Q: The target is a MarR family transcriptional regulator from unclassified Hyphomicrobiales.

Target sequence: MEISDQERGILARIGSSYSIATWWIAQDCGFGGNSAKARNALRKLERRGFTEGVAASRSGRVFWWRLTQAGRAALVGGGDAAP

Starting minibinder: MSDKERHERILEILRKMIRMHLSGTGSLADERRLQEEFNRTLDGISPDYPLDPADDFQEALKEF

A: All structures and binding effects here are predicted, not measured.

Q: Should the binder swap E31→R go into the affinity-maturation round?

A: No; it is predicted to undermine binding, so the starting design remains our template. E31, on binder helix 2, hydrogen-bonds to the backbone of target Y18. A longer, positive arginine may be unable to do that, but the variant has no reliable modelled position, leaving the cause uncertain.

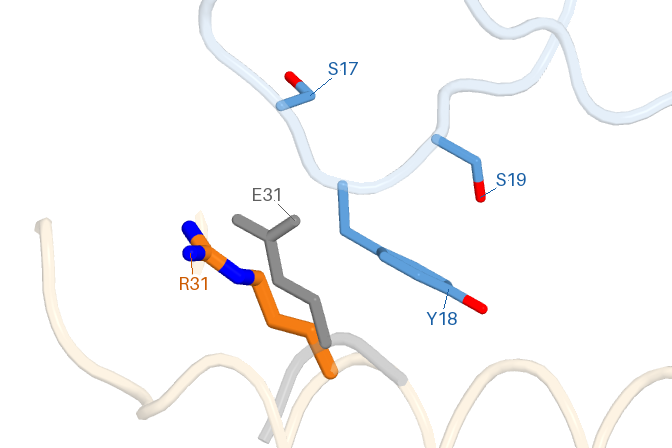
E31→R near target S17, Y18 and S19, with the old side chain gray, the new one orange and target residues blue. Dashes in these pictures mark polar contacts in a single prediction; a bond that most other predictions lack is treated as absent in the text.

Q: Give a verdict on L28→F, E31→Q and R32→K together: tighter, looser or the same?

A: Tighter in the prediction, and this variant becomes the template. All three sit on helix 2. Where L28 touches only target Y18, the broader phenylalanine also covers S16 and S17. Binder Q31 keeps the hydrogen bond to the target's Y18 backbone and now rests against that residue, while K32 contacts it as arginine does. The extra packing plausibly helps, though this variant cannot divide the credit.

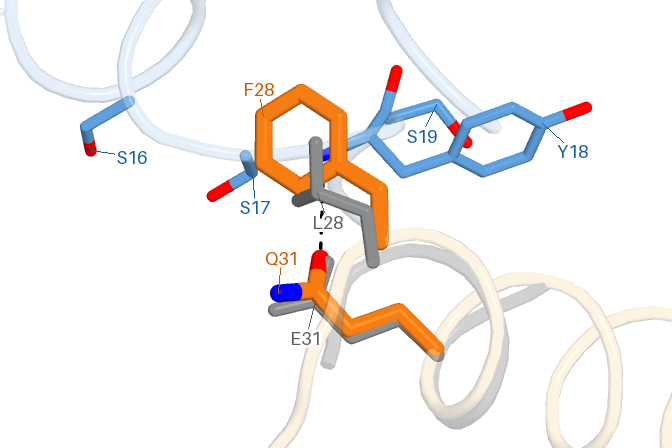
L28→F and E31→Q beside target S16, S17, Y18 and S19.

Q: Would ordering P47→D give me a better binder than I have now?

A: No, an about equivalent one is expected, so the template keeps proline. Either residue in this binder loop hydrogen-bonds to target R61 through its main chain, which may be why the swap matters so little.

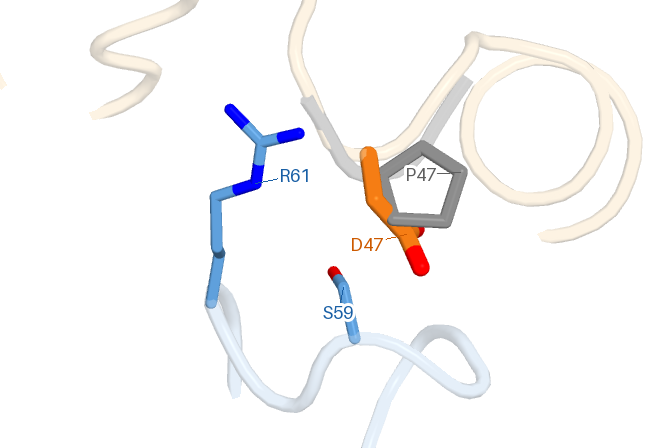
P47→D with target S59 and R61.

Q: Is D43→E a neutral change as far as binding goes?

A: No, it's predicted to be beneficial, and E43 joins the template. Both acids, on helix 2, form a salt bridge with target R58 and hydrogen-bond to its backbone. Glutamate gives up a bond from its own backbone to that arginine but lies against target S57 and R58. Its extra methylene probably allows a closer fit while preserving the charge pair.

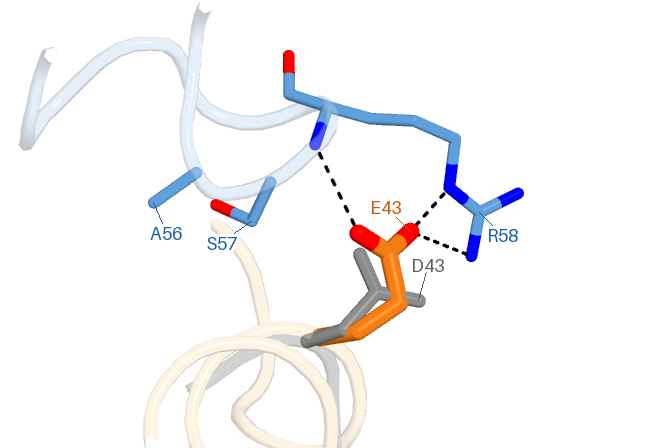
D43→E alongside target A56, S57 and R58.

Q: Should S46→N, F57→M and Q58→H go into affinity maturation as a set?

A: No; modelled binding falls sharply, and the template stands. The backbone bond from binder loop position 46 moves from target R61 to R58. On helix 3, M57 keeps target W23 but trades W24 for W64, and H58 loses the hydrogen bond to target Q27, merely grazing W23. Binder F38 and P53 also part from target W23, and binder L61 from target Q27. Packing around the tryptophans seems to loosen, but no single swap can be blamed.

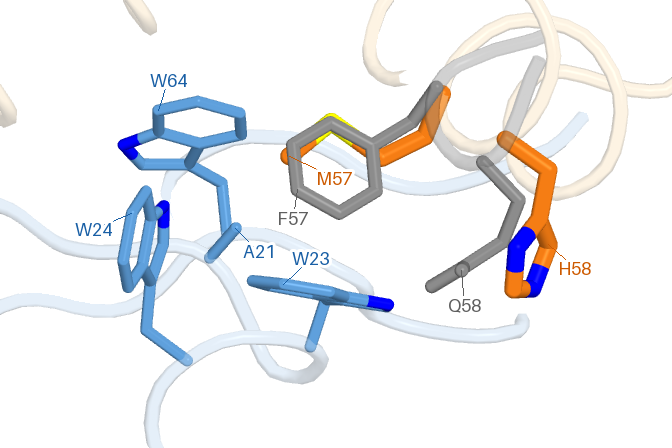
F57→M and Q58→H near target W23, W24 and W64, with the old binder overlaid on the new pose.

Q: Tighter, looser or the same with L42→F?

A: Much looser, as computed, so leucine stays. Both side chains reach from helix 2 to target S57 and V62, and phenylalanine also meets R61. That target arginine loses its bonds to the backbones of binder S46 and Y49, and its packing with binder L51 gives way to a backbone hydrogen bond. The bulky ring may disturb how the loop holds it.

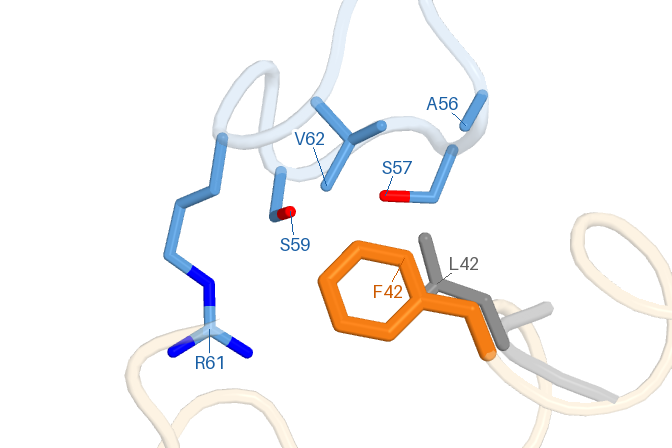
L42→F among target S57, R61 and V62.

Q: Would P47→K give me a better binder?

A: No, a far worse one by prediction, and proline is kept. The loop's backbone bond switches from target R61 to R58 and the binder shifts. It picks up target I20, V54 and A55, but binder L14 leaves target W23, and binder Q35 loses target W64 and the S19 backbone. Since aspartate is tolerated here, the trouble may be a positive charge near the target's arginines.

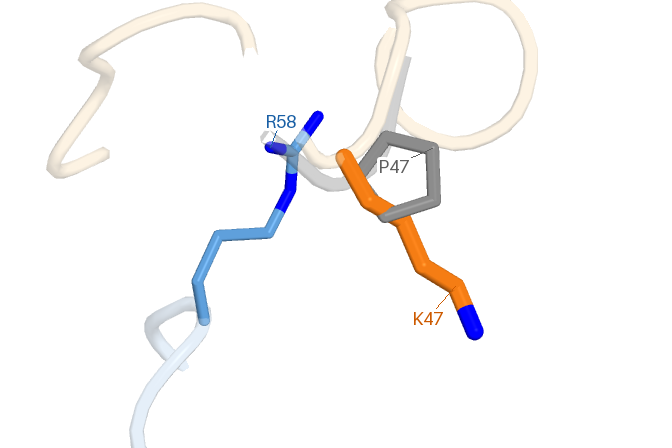
P47→K near target R58, with the old binder overlaid on the new pose.

Q: Is N39→Y neutral for binding?

A: No, it's predicted to be highly detrimental, so asparagine remains. N39, on helix 2, sits against target A56 and hydrogen-bonds to W64. Tyrosine may be too large for that space, though the variant cannot be placed with enough certainty to tell.

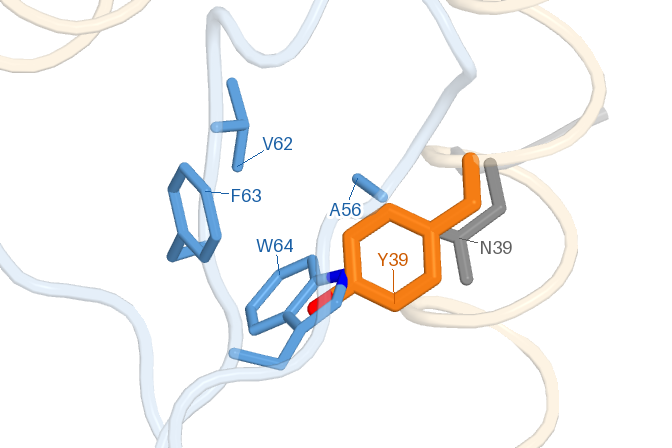
N39→Y near target A56, V62 and W64, with the variant overlaid on the earlier pose.

Q: Does Q58→W belong in the affinity-maturation round?

A: No; it is expected to weaken binding and is left out. On helix 3, tryptophan replaces the hydrogen bond to target Q27 with packing against W23, Q27 and G33. Binder H21 gains a bond to target D28, and binder P53 meets target R61. However, binder F38 loses target W23, and the binder's S46 and Y49 backbones release target R61. Those losses apparently outweigh the added surface.

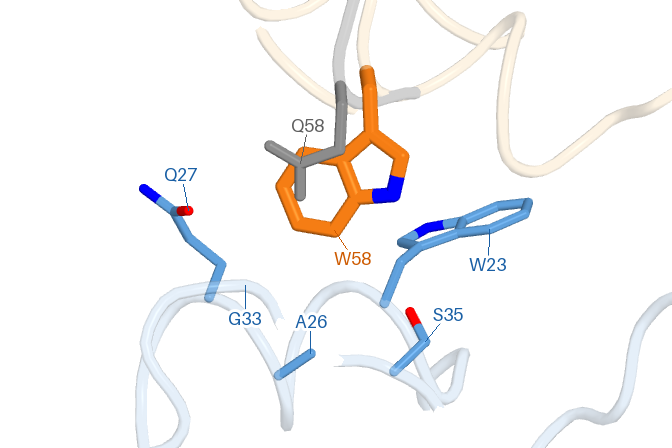
Q58→W with target W23, Q27 and G33.

Q: What is the verdict on F28→I: tighter, looser or the same?

A: Far looser in the model, so the template keeps F28. Isoleucine still touches target Y18 but misses S16 and S17, much like the original leucine. This suggests that a flat ring on helix 2 spans the patch better than a branched aliphatic side chain.

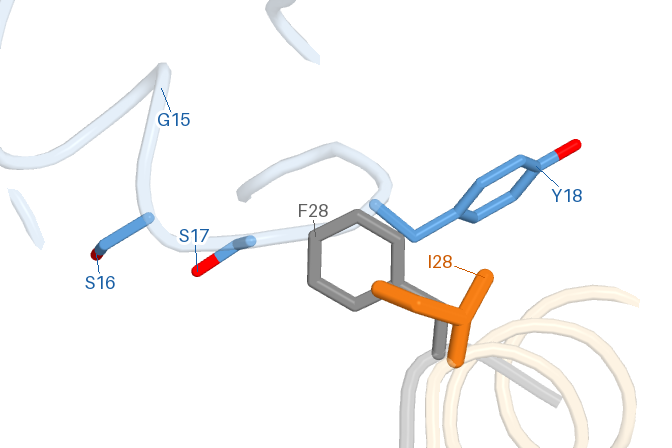
F28→I beside target S16, S17 and Y18.

Q: Would ordering L14→M get me a better binder?

A: Yes, a better one is predicted, and M14 enters the template. Both residues lean from helix 1 onto target W23, so the contacts don't explain the gain. Flexible, unbranched methionine may simply fit the indole ring more closely.

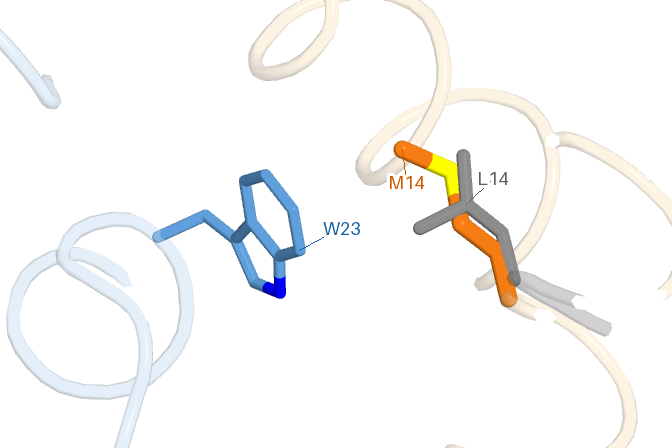
L14→M next to target W23.

Q: Is F57→H a neutral swap?

A: No, it's computed to be very detrimental, and F57 stays. Phenylalanine on helix 3 touches target W23 and W24, whereas histidine keeps only W23. The binder moves, its E43 no longer lies against target R58, and its S46 and Y49 lose their bonds to target R61. As methionine also misses target W24, this tryptophan pair seems to prefer a nonpolar aromatic partner.

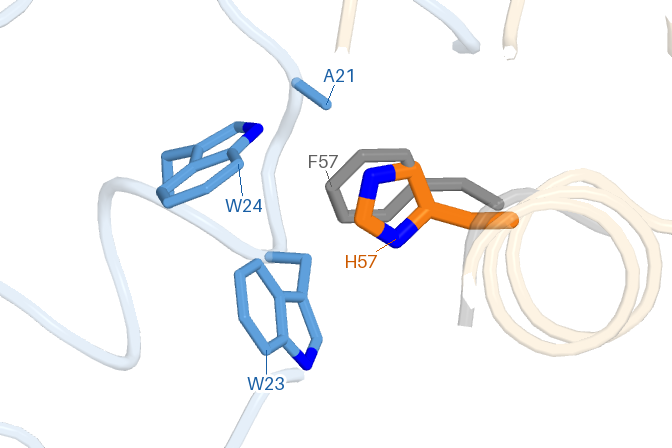
F57→H near target W23 and W24, with the old binder overlaid on the new pose.

Q: Should I take K32→N into affinity maturation?

A: No; predicted binding drops steeply, so lysine is retained. Asparagine keeps the helix 2 contact with target Y18 and even adds a hydrogen bond to it, while binder F28 loses target S16. The long stem of lysine or arginine may cover the tyrosine better, but the contacts hardly explain so large a drop.

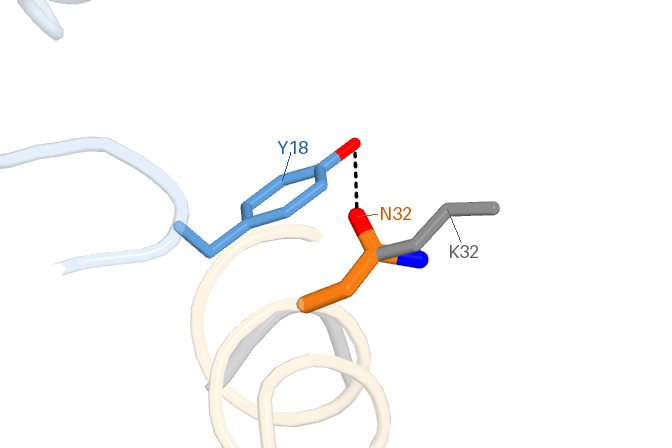
K32→N beside target Y18.

Q: Is binding tighter, looser or the same with P53→L?

A: Looser, by prediction, and the template is unchanged. Proline on helix 3 nestles against target W23 and V62, while leucine reaches only W23. The compact, rigid ring probably fits better between them.

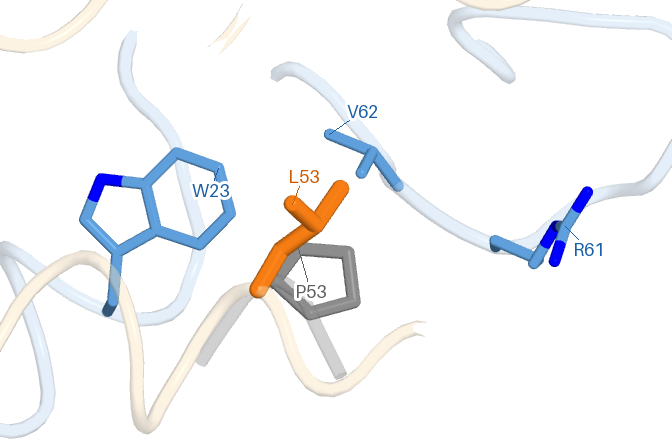
P53→L with target W23, R61 and V62.

Q: Would a variant with I18→A, F38→L and E43→Q be a better binder?

A: No, a far worse one is expected, so none is kept. In the template, I18 on helix 1 touches target W24. On helix 2, F38 meets target W23, V62 and W64, and binder E43 pairs with target R58. Shrinking hydrophobic side chains and removing a charge could each hurt, but the variant has no dependable modelled arrangement and the effects can't be separated.

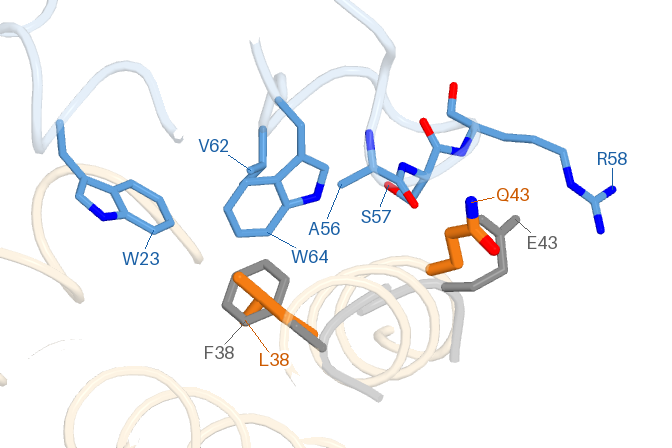
F38→L and E43→Q near target W23, R58, V62 and W64, with the variant overlaid on the earlier pose.

Q: Is the reversion E43→D neutral?

A: No, it's detrimental in the prediction, so glutamate stays. Aspartate still touches target S57 and bonds to the R58 backbone, but loses the salt bridge and packing with that arginine. Binder S46 also lets go of target R61. Aspartate does form the bridge in earlier designs, so glutamate's advantage is probably its reach and fit.

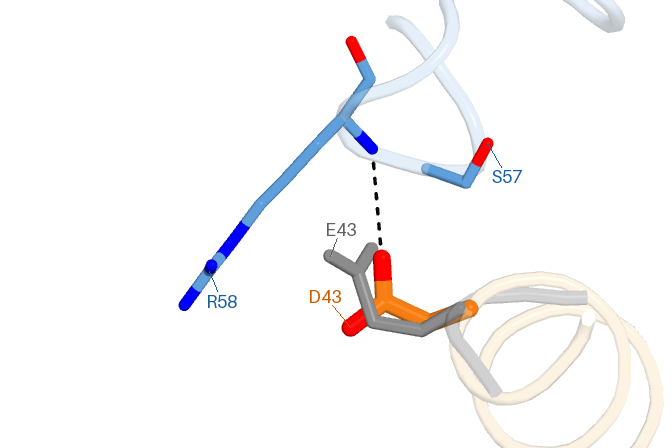
E43→D alongside target S57 and R58.

Q: Should H21→R, E43→D and Q58→R go into the maturation round together?

A: No; they are predicted to undermine binding, and the template holds. H21, on helix 1, hydrogen-bonds to target R13 and touches W24. Arginine contacts both and gains a salt bridge to target D28, but loses the hydrogen bond and brings positive charge close to R13. Binder D43 keeps the bridge to target R58 without the packing or backbone bond there. The binder's own R58 loses target Q27 and only brushes G33 and S35. E43→D is unfavorable alone, so the other swaps' roles are unclear.

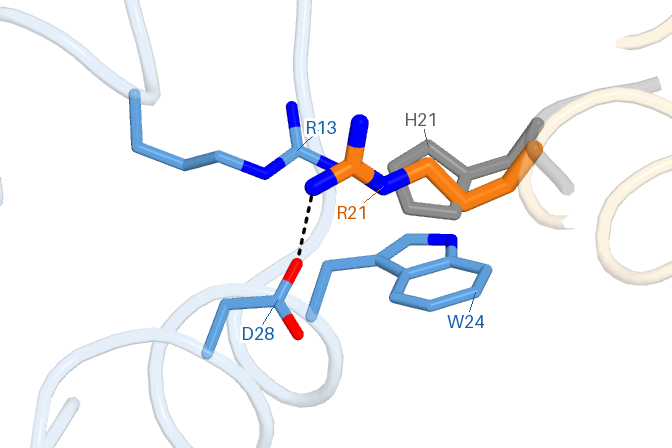
H21→R among target R13, W24 and D28.

Q: Give a verdict on L42→F now that the template carries M14: tighter, looser or the same?

A: Looser again in the model, though less severely, and leucine stays. Phenylalanine once more adds target R61 to the S57 and V62 contacts. This time no loop bonds are lost, so their disruption cannot be the whole explanation, and the contacts leave the penalty unexplained.

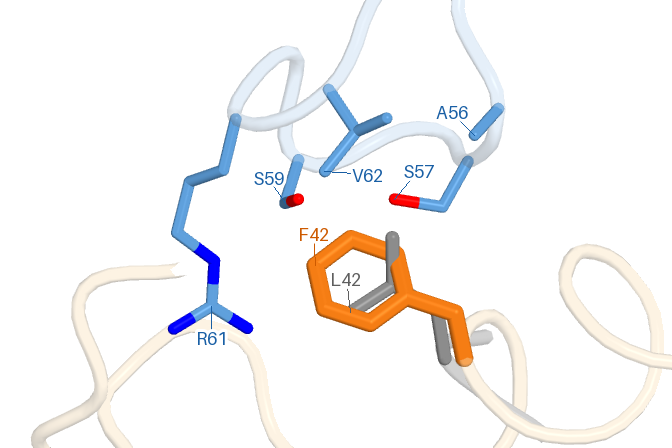
L42→F near target S57, R61 and V62.

Q: Which design is best overall?

A: The current template, carrying L14→M, L28→F, E31→Q, R32→K and D43→E. It is predicted to bind far better than the start, with a confidently modelled interface.

Its sequence: MSDKERHERILEIMRKMIRMHLSGTGSFADQKRLQEEFNRTLEGISPDYPLDPADDFQEALKEF

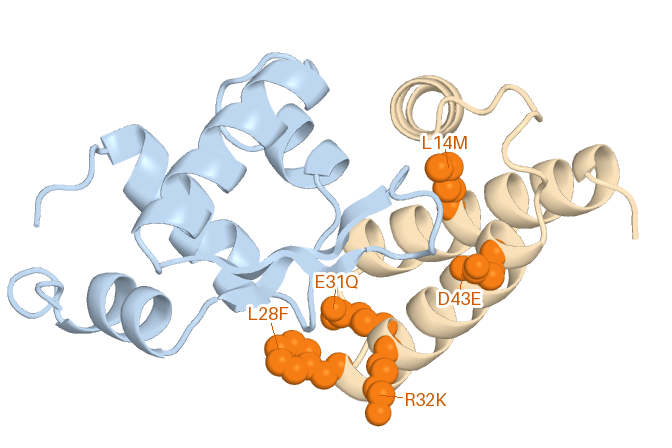
The final complex, with the target pale blue, the binder pale orange and side chains that differ from the start as orange spheres.

Q: What does this target want from a binder?

A: The predictions favor nonpolar cover for target W23, W24, V62 and W64, supplied by binder M14, M17, I18, F38, L42, P53 and F57. Around target Y18, they favor an aromatic ring at binder position 28, accompanied by glutamine at 31 and a long side chain such as lysine at 32. Target R58 is best matched by glutamate at binder position 43.

The favored design also keeps hydrogen bonds from binder H21, Q35, N39 and Q58 to target R13, S19, W64 and Q27 respectively, and from the binder's loop backbone to target R61. On the binder, the predictions argue against arginine at 31, lysine at 47, bulky aromatics at 39, 42 and 58, leucine at 53, and smaller replacements at 28, 32 and 57.